Scientist: A phenylalanine in one of the target's loops meets both chains of our antibody Fv. The target is a cell wall-binding protein from Erwiniaceae: MKKLRILSAAAIVFALAGCNSEPSETDITQAVQKNIDDANARVQKMAGSAIQTDGFMTKLHSLRKISCDQAGKGAQYNCKVEVDITAPFVGERKSVTQISLVKDNGSWDVVQ

The starting Fv is: VH: QVQLQESGPGLVKPSQTLSLTCSFSGFLSHFGANPDGWIRQPSGKGLEWLAYINLLGFTKYNPSLKSRLTISKDTSKNQVSLKITSVTAADTAVYFCARSFGAPLEYWGQGTLVTVSS VL: DIQMTQSTSSLSASVGDRVTITCRASQRIKNGVAWYQQKPGKAVKLLIYYARNLQSGVPSRFSGSGSGTDYTLTISSLQQEDFATYFCQQIYSSHITFGQGTKLEIK

A model of the two together, with the target as the first chain:
């Protein structure tokens, strides 16, 4: 008789390790890109089609997850990331920053 | 519904550091990398842009003042702060914070007067 | 830096008047201009963005026009609440600059 009981205990330990809780790098990238797309849509709406808006648009070039820490109970996390991004008024920057995310209905959203 | 409120010391002595805080309320989200900024107005004069910071923490400073300015944010408190070091009487002004959605500054606070005097 | 010049520092006018406020940029700015209304002790209000677009909630008596280096804000029929200081701003470059302001006073 082998260790089927131990496999059941390992499954219980997984529930304690938060194996389904923090966002992946893909989750973070998708949440950040959604936020950027919403912001760019607003710039385009304000400027219309007659004005060059490239200097006021945000472009995500790359994102790398460094770490996430849970910010209380539930699905909110503070994640340290390295981003390479072109941002309005500041231009292209590569830097480490912190982004707060919350999971709602199976997807991750950036929060303030 | 939405509100920006500046907070500052009122009176600062020359050579000290001026610290200002802007509190944001009523916003559901701060869209993308559009920045928050600080603008000042000396008595009887025009508006002067000082600094921007965005949701990602990236900053831009007015080059003529850059060596004395530090802008920062506290995301957990929905606050943006500005420090100006080594102040003189020329730094006496009404200080405004503003939030950009696109290129223009769509929302402004009411302003806070800071006087630099001995 | 792009300098924005409002050559008129104050104007006197009566309710019902048509008022025009001008702003000149030191270089061409491709309609990258915004107009603001400032009243003492109150938050500054955005009126016009990208030279001619009316901000939501701003009365239709306000309009913007111009091109190149010369831009105007027009109030077609002045109301009591329109007595304020008006600033132009260039939003063409990332080093944002403002005009000196034009104070609109009751005659």
């Amino acid at each position: 008789m082998k260790k089927l009981r131990i496999l059941s205990a390992a499954a219980i330990v997984f529930a304690l390790a938060g194996c389904n809780s923090e966002p992946s790098e893909t989750d973070i990238t998708q949440a950040v890109q959604k936020n950027i797309d919403d912001a760019n849509a607003r710039v385009q709406k304000m400027a219309g089609s007659a004005i060059q808006t490239d200097g006021f648009m945000t472009k995500l070039h790359s994102l790398r997850k460094i770490s996430c820490d849970q910010a209380g109970k539930g699905a909110q996390y503070n994640c340290k990331v390295e981003v390479d991004i072109t941002a309005p008024f500041v231009g292209e920057r590569k830097s480490v920053t912190q982004i707060s995310l919350v999971k709602d209905n199976g997807s991750w959203d950036v929060v303030q | 519904q939405v509100q920006l409120q500046e907070s500052g010391p009122g009176l600062v002595k020359p050579s000290q550091t001026l610290s200002l805080t802007c509190s944001f309320s009523g916003f559901l989200s701060h869209f993308g990398a559009n920045p928050d900024g600080w603008i000042r107005q000396p008595s009887g004069k025009g508006l002067e842009w000082l600094a921007y910071i965005n949701l990602l923490g990236f900053t831009k400073y007015n080059p003529s003042l850059k060596s004395r300015l530090t802008i920062s944010k506290d995301t957990s408190k929905n606050q943006v702060s500005l420090k100006i070091t080594s102040v003189t009487a020329a730094d006496t002004a009404v200080y405004f914070c503003a939030r950009s959605f696109g290129a223009p500054l769509e929302y402004w606070g009411q302003g806070t007067l800071v006087t630099v005097s001995s | 830096d792009i300098q924005m010049t409002q050559s008129t520092s104050s104007l006197s006018a009566s309710v019902g008047d048509r008022v025009t406020i001008t702003c000149r940029a030191s270089q061409r700015i491709k309609n990258g201009v915004a107009w603001y209304q400032q009243k003492p002790g109150k938050a500054v209000k955005l009126l016009i963005y990208y030279a001619r677009n009316l901000q939501s909630g701003v009365p239709s008596r306000f309009s913007g026009s111009g091109s190149g280096t010369d831009y105007t804000l027009t109030i077609s029929s002045l109301q009591q609440e329109d007595f304020a200081t008006y600033f132009c701003q260039q939003i063409y470059s990332s080093h944002i600059t403002f005009g000196q302001g034009t104070k609109l006073e009751i005659k």

Colleague: That is Phe89, surrounded by H:Pro35, H:Tyr52, L:Ser94 and L:Ile96. H: and L: mark the binder's heavy and light chains, unprefixed residues are the target's, and numbering is sequential along each chain. Every structure and binding change here is a model's prediction, not a measurement.

Scientist: How does predicted affinity change with H:F58L, L:G32Y and L:I96W?

Colleague: It rises, making this candidate the baseline. Where glycine had no steady contact, L:Tyr32 rests against Ile51 and Phe56 and hydrogen-bonds to the Gln52 backbone. L:Trp96 stays on Phe89, while H:Leu58 keeps Val90 and Arg93 but loses Ile85 and Ser95. The tyrosine plausibly helps, though its effect isn't isolated.

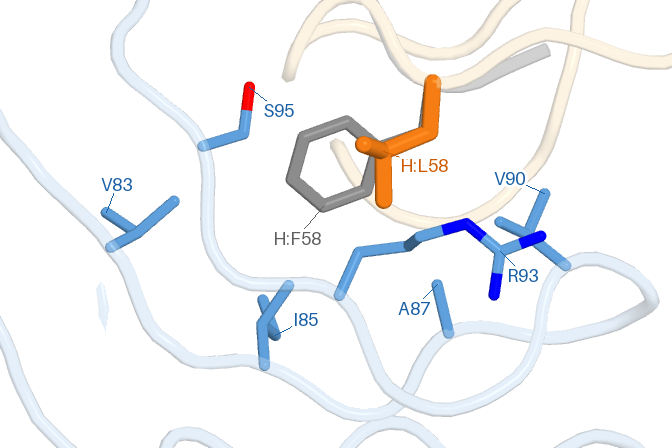
H:F58L near Ile85, Val90 and Arg93, with the old side chain gray, the new one orange and target residues blue. Each close-up shows one of several predicted models, with close polar atoms joined by dashes; the text goes by what most predictions agree on, which may be fewer bonds.

Scientist: True or false: H:L58P with L:Y50L weakens binding.

Colleague: True, it is predicted to be weaker. L:Leu50 keeps Ile51 and Phe56 but loses the helical Met46 and Ala47. H:Pro58 trades Val90 for Ile85 and Ala87, and H:Ala103 leaves Phe56 and Phe89. Reduced hydrophobic coverage may be responsible.

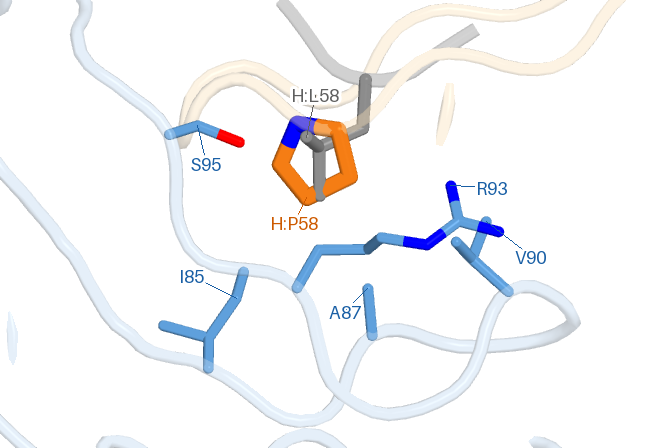
H:L58P beside Ile85, Ala87, Val90 and Arg93.

Scientist: Is it correct that H:H30L, H:E106D and L:W96Y together outperform the baseline?

Colleague: No, they are predicted to fall far short. H:Glu106 forms a salt bridge with Arg42 that aspartate loses, probably because it is one carbon shorter. H:Leu30 also gives up histidine's contact with Gln112, while L:Tyr96 still meets Phe89.

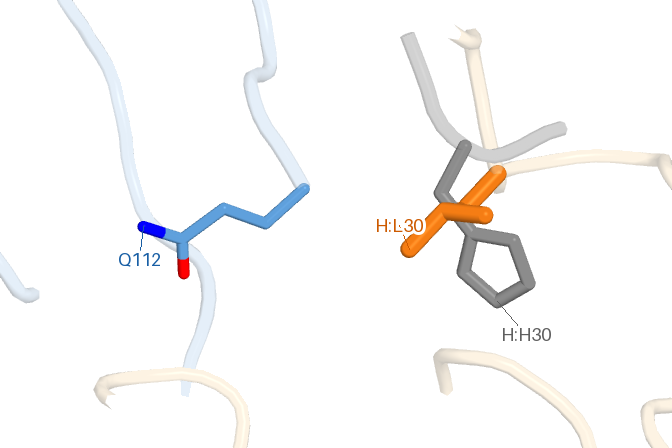
H:H30L shown with Gln112.

Scientist: Is H:N54P with H:G102R deleterious?

Colleague: Yes, severely, in the prediction. Originally H:Asn54 grazes Ala87 and Val90, and H:Gly102 grazes Val43, Met46 and Phe56. Proline might distort its loop, or arginine crowd a nonpolar patch, but the candidate can't be placed reliably, so contacts don't settle it.

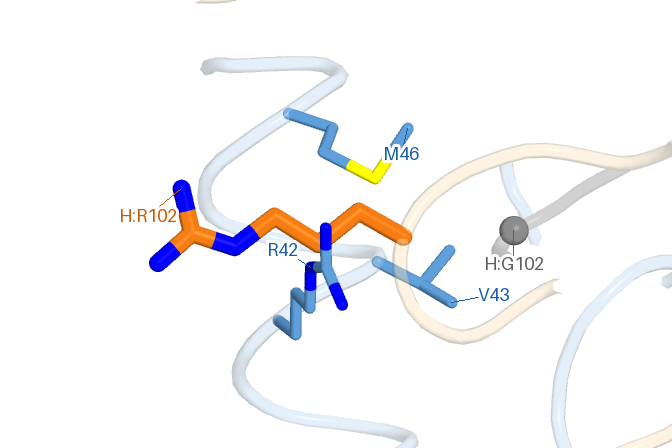
H:G102R laid onto the baseline's pose, near Arg42, Val43 and Met46.

Scientist: Suppose someone swaps in L:K30F and L:Y49A. Is that an upgrade?

Colleague: No, a predicted downgrade. The framework residue L:Tyr49 lies against Met46, which alanine hardly reaches, and L:Phe30 only brushes Ile51, as lysine does. Aromatic rings pair well with methionine, so removing this one is the likelier cost.

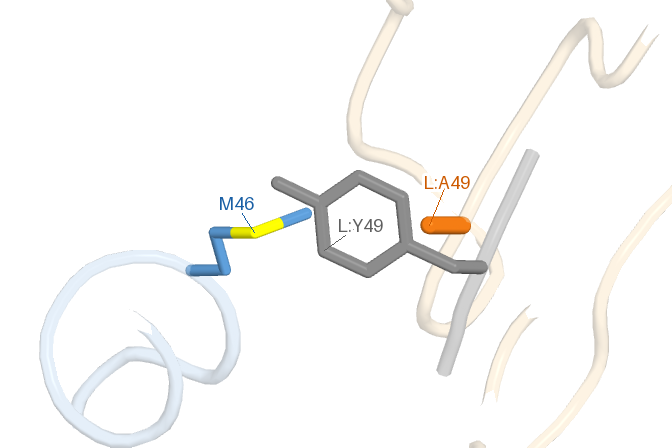
L:Y49A next to Met46.

Scientist: After H:L56I and L:S93T, how well does it bind?

Colleague: About as well as before, by prediction, so the baseline stays. H:Ile56 keeps the strand residues Val83, Ile85 and Thr97, but loses Ile99 and a backbone hydrogen bond to Thr97. L:Thr93, like serine, just grazes Phe89. The remaining hydrophobic contact apparently suffices.

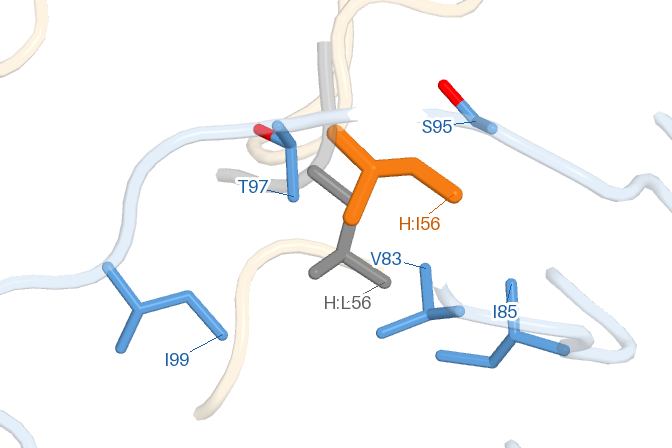
H:L56I among Val83, Ile85, Thr97 and Ile99.

Scientist: What happens to predicted affinity with H:K60L, H:A103L and L:S94K?

Colleague: It holds steady, and none is kept. H:Leu60 stays on Val90 and removes a positive charge near Arg93. H:Leu103 meets Phe56 and Phe89 just as alanine does, and L:Lys94 retains Phe89. New contacts with Val110 and Ser100 may offset L:Tyr50 losing Phe56.

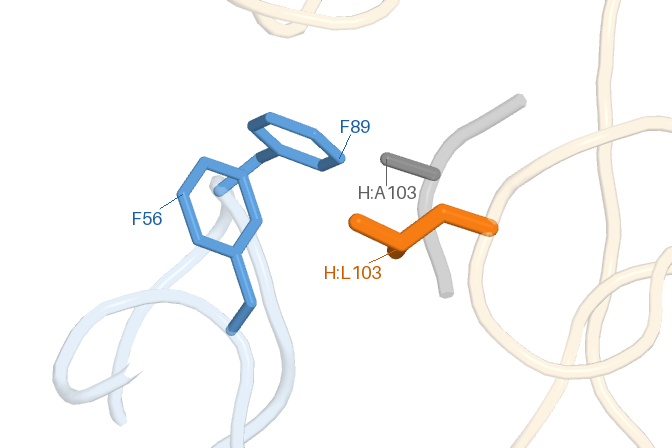
H:A103L with Phe56 and Phe89.

Scientist: True or false: H:S29N with H:H30Y makes a weaker binder.

Colleague: False, predicted binding strengthens, and both join the baseline. H:Asn29 turns glancing contacts into backbone hydrogen bonds with Asn35 and Gln112. H:Tyr30 leaves Gln112 to lie against Asp38 and Ala39. Together they seem to fasten the first heavy-chain loop to the target's helix.

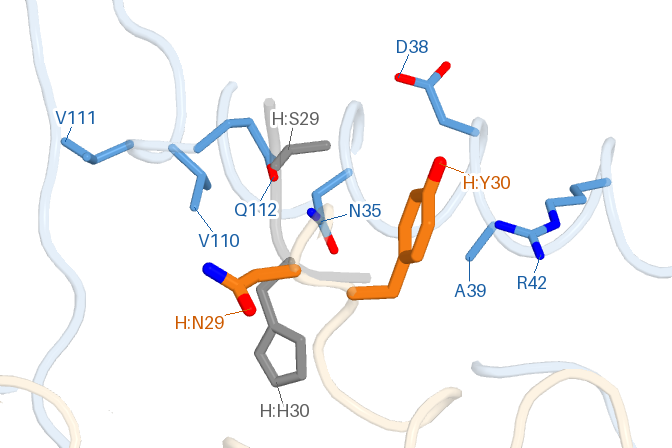
H:H30Y and H:S29N near Asn35, Asp38, Ala39 and Gln112.

Scientist: Does a candidate with H:Y30S, H:F31I and H:P104I outperform that baseline?

Colleague: No, it is predicted to underperform. Serine seems too small to replace tyrosine against Asp38 and Ala39, and H:Asn29 loses its bond to Gln112. H:Ile31 exchanges Ile99 for Ile36, while H:Ile104 loses proline's hold on Met46.

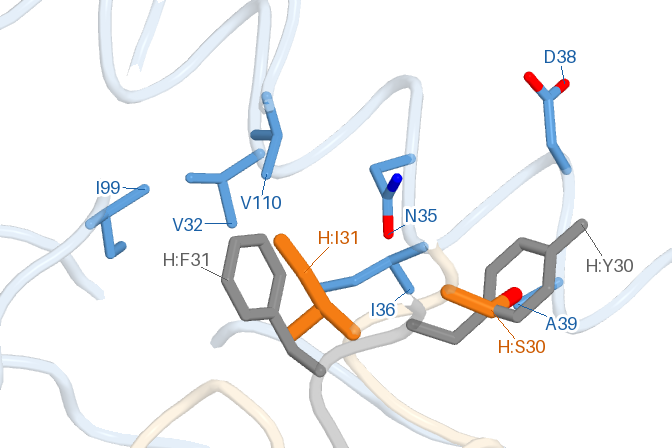
H:F31I and H:Y30S around Asn35, Ile36, Asp38 and Ala39.

Scientist: Are H:L28K, H:F31I and H:P104I deleterious together?

Colleague: No, they are predicted to be neutral, and the baseline stands. H:Lys28 loses Gln112, though other residues pick it up. H:Ile31 keeps phenylalanine's partners, and H:Ile104 only skims Met46. Two substitutions recur from the previous candidate, which points to H:Y30S as the problem there, unless H:L28K compensates here.

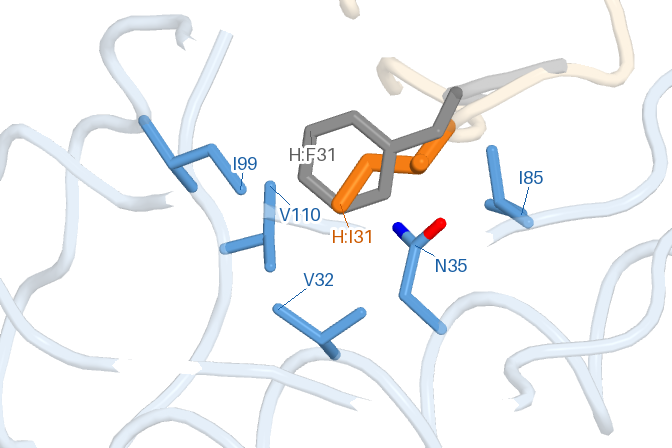
H:F31I among Val32, Asn35, Ile99 and Val110.

Scientist: Would swapping in L:N31I, L:N53Y and L:W96S be an upgrade?

Colleague: No, the model predicts a downgrade. L:Ile31 settles onto Ile51, and L:Tyr53 shifts a hydrogen bond from the backbone of Met46 to that of Ala47. But little L:Ser96 loses Phe89, L:Tyr32 loses Ile51 and L:Tyr50 loses Met46, which probably outweighs the gains.

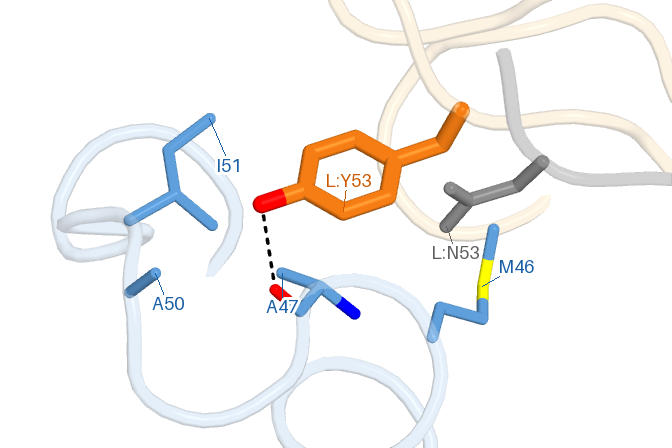
L:N53Y beside Met46, Ala47 and Ile51.

Scientist: After H:F31I and L:I91F, how well does it bind?

Colleague: Better than before, by prediction, and both are carried forward. L:Phe91 presses against Phe56 and Phe89, which isoleucine scarcely reaches. H:Ile31 trades Ile99 for Ile36, and H:Thr59 gains a backbone hydrogen bond to Arg93. Earlier candidates with H:F31I bring no gain, so the aromatic cluster is the likelier, though unproven, explanation.

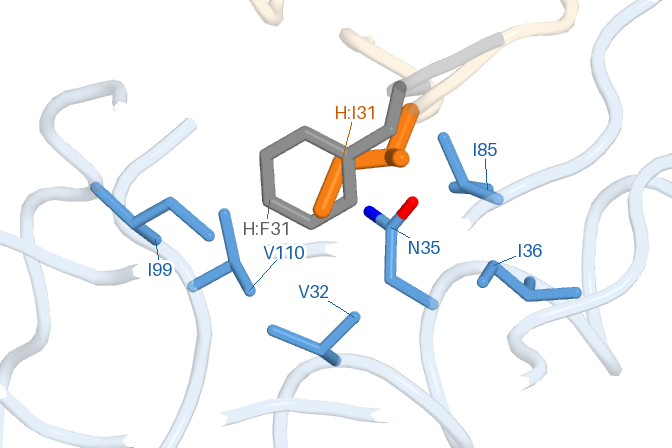
H:F31I with Val32, Asn35, Ile36 and Val110.

Scientist: Describe the change in predicted affinity from H:I31Q, H:P35N and H:L56K.

Colleague: It falls sharply, with no dependable bound arrangement. In the baseline, H:Ile31 meets Val32, Ile36 and Val110, H:Leu56 meets Ile85 and Ile99, and H:Pro35 grazes Phe89. Burying polar or charged groups on such greasy surfaces is presumably costly.

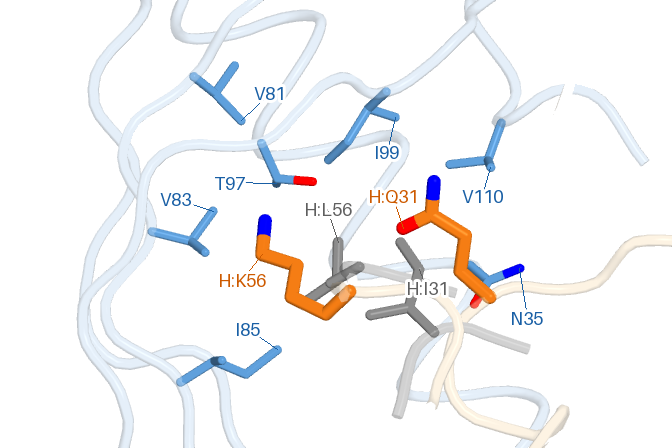
H:I31Q and H:L56K laid onto the baseline's pose, near Asn35, Ile85, Ile99 and Val110.

Scientist: True or false: H:A103L, L:N53W and L:W96I weaken binding.

Colleague: True, predicted binding is much weaker. H:Leu103 shifts from Phe89 to Met46, and L:Ile96 loses Phe89 too. L:Trp53 replaces a hydrogen bond to the Met46 backbone with contacts to Ala50 and Ile51, while H:Pro104 and L:Tyr50 leave Met46. Disturbing both patches may explain the size of the drop.

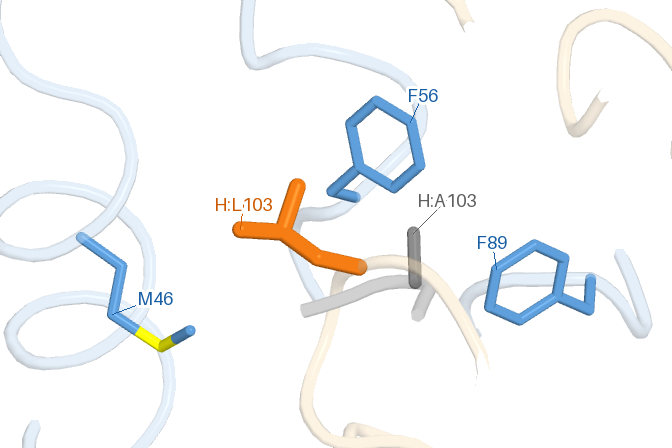
H:A103L near Met46, Phe56 and Phe89.

Scientist: Is it correct that L:N31K with L:F91D outperforms the baseline?

Colleague: No, it is predicted to do far worse, and its placement is uncertain. L:Asn31 only brushes Ile51, whereas L:Phe91 lies against Phe56 and Phe89. I suspect the aspartate, since those rings offer its charge no partner.

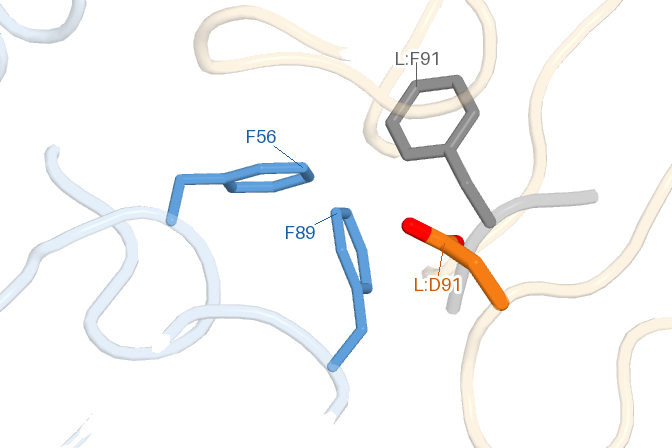
L:F91D beside Phe56 and Phe89.

Scientist: Is combining H:G32V, L:Y50F and L:W96I deleterious?

Colleague: Yes, according to the prediction. H:Val32 gains Asn35 and Val110, but H:Asn29 loses both backbone hydrogen bonds and H:Tyr30 loses Asp38. L:Phe50 gives up Met46 and Phe56 for Thr53, while L:Ile96 retains Phe89. The new contacts seem to displace more useful ones.

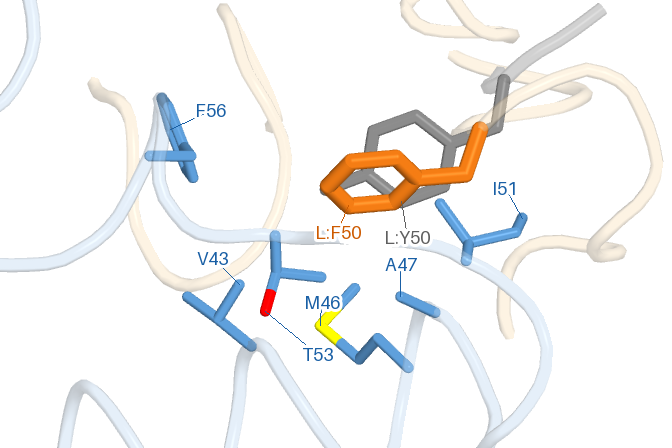
L:Y50F among Met46, Ala47, Ile51, Thr53 and Phe56.

Scientist: Suppose someone swaps in H:L58W, H:K60G and H:A103G. Is that an upgrade?

Colleague: Yes, a predicted upgrade, and all three are kept. H:Trp58 retains Val90 and Arg93, adds Ile85 and Ala87, and hydrogen-bonds to Ser95. H:Gly60 removes the positive charge near Arg93, while H:Gly103 merely skims Phe56 and Phe89. Broader coverage and less repulsion could both contribute.

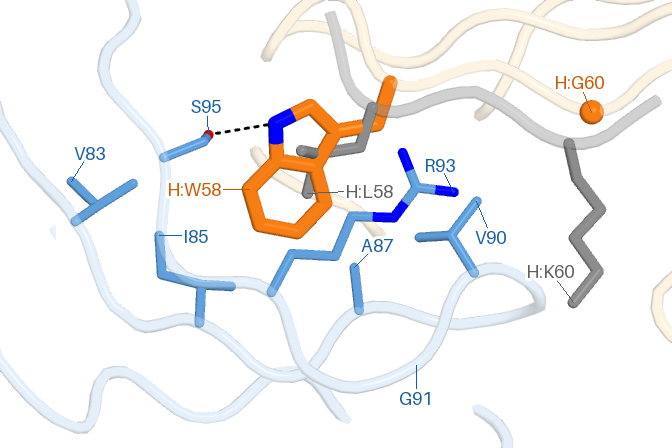
H:L58W and H:K60G near Ile85, Ala87, Val90, Arg93 and Ser95.

Scientist: Which design is best overall?

Colleague: That last candidate, which has a confidently modelled interface and far better predicted binding than the start: VH: QVQLQESGPGLVKPSQTLSLTCSFSGFLNYIGANPDGWIRQPSGKGLEWLAYINLLGWTGYNPSLKSRLTISKDTSKNQVSLKITSVTAADTAVYFCARSFGGPLEYWGQGTLVTVSS VL: DIQMTQSTSSLSASVGDRVTITCRASQRIKNYVAWYQQKPGKAVKLLIYYARNLQSGVPSRFSGSGSGTDYTLTISSLQQEDFATYFCQQFYSSHWTFGQGTKLEIK

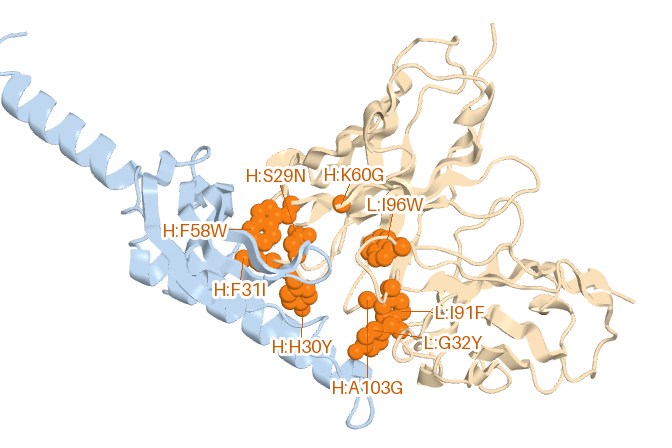
The whole final complex, with the target pale blue, the binder pale orange and side chains that differ from the start as orange spheres.

Scientist: So what does this target want from a binder?

Colleague: The predictions favor aromatic side chains over its hydrophobic patches: L:Phe91 and L:Trp96 at Phe89, L:Tyr32 at Phe56, L:Tyr49, L:Tyr50 and H:Phe101 around Met46, and H:Trp58 across Ile85 and Val90. They also favor nonpolar residues like H:Ile31 and H:Leu56, the pairing of H:Asn29 and H:Tyr30 along the helix, and H:Glu106, long enough to reach Arg42.

The substitutions come in groups, so individual roles remain inferences. Still, the predictions argue against putting charged or polar groups into the hydrophobic contacts, shrinking the aromatics, shortening the salt-bridging side chain, or adding prolines to the second heavy-chain loop.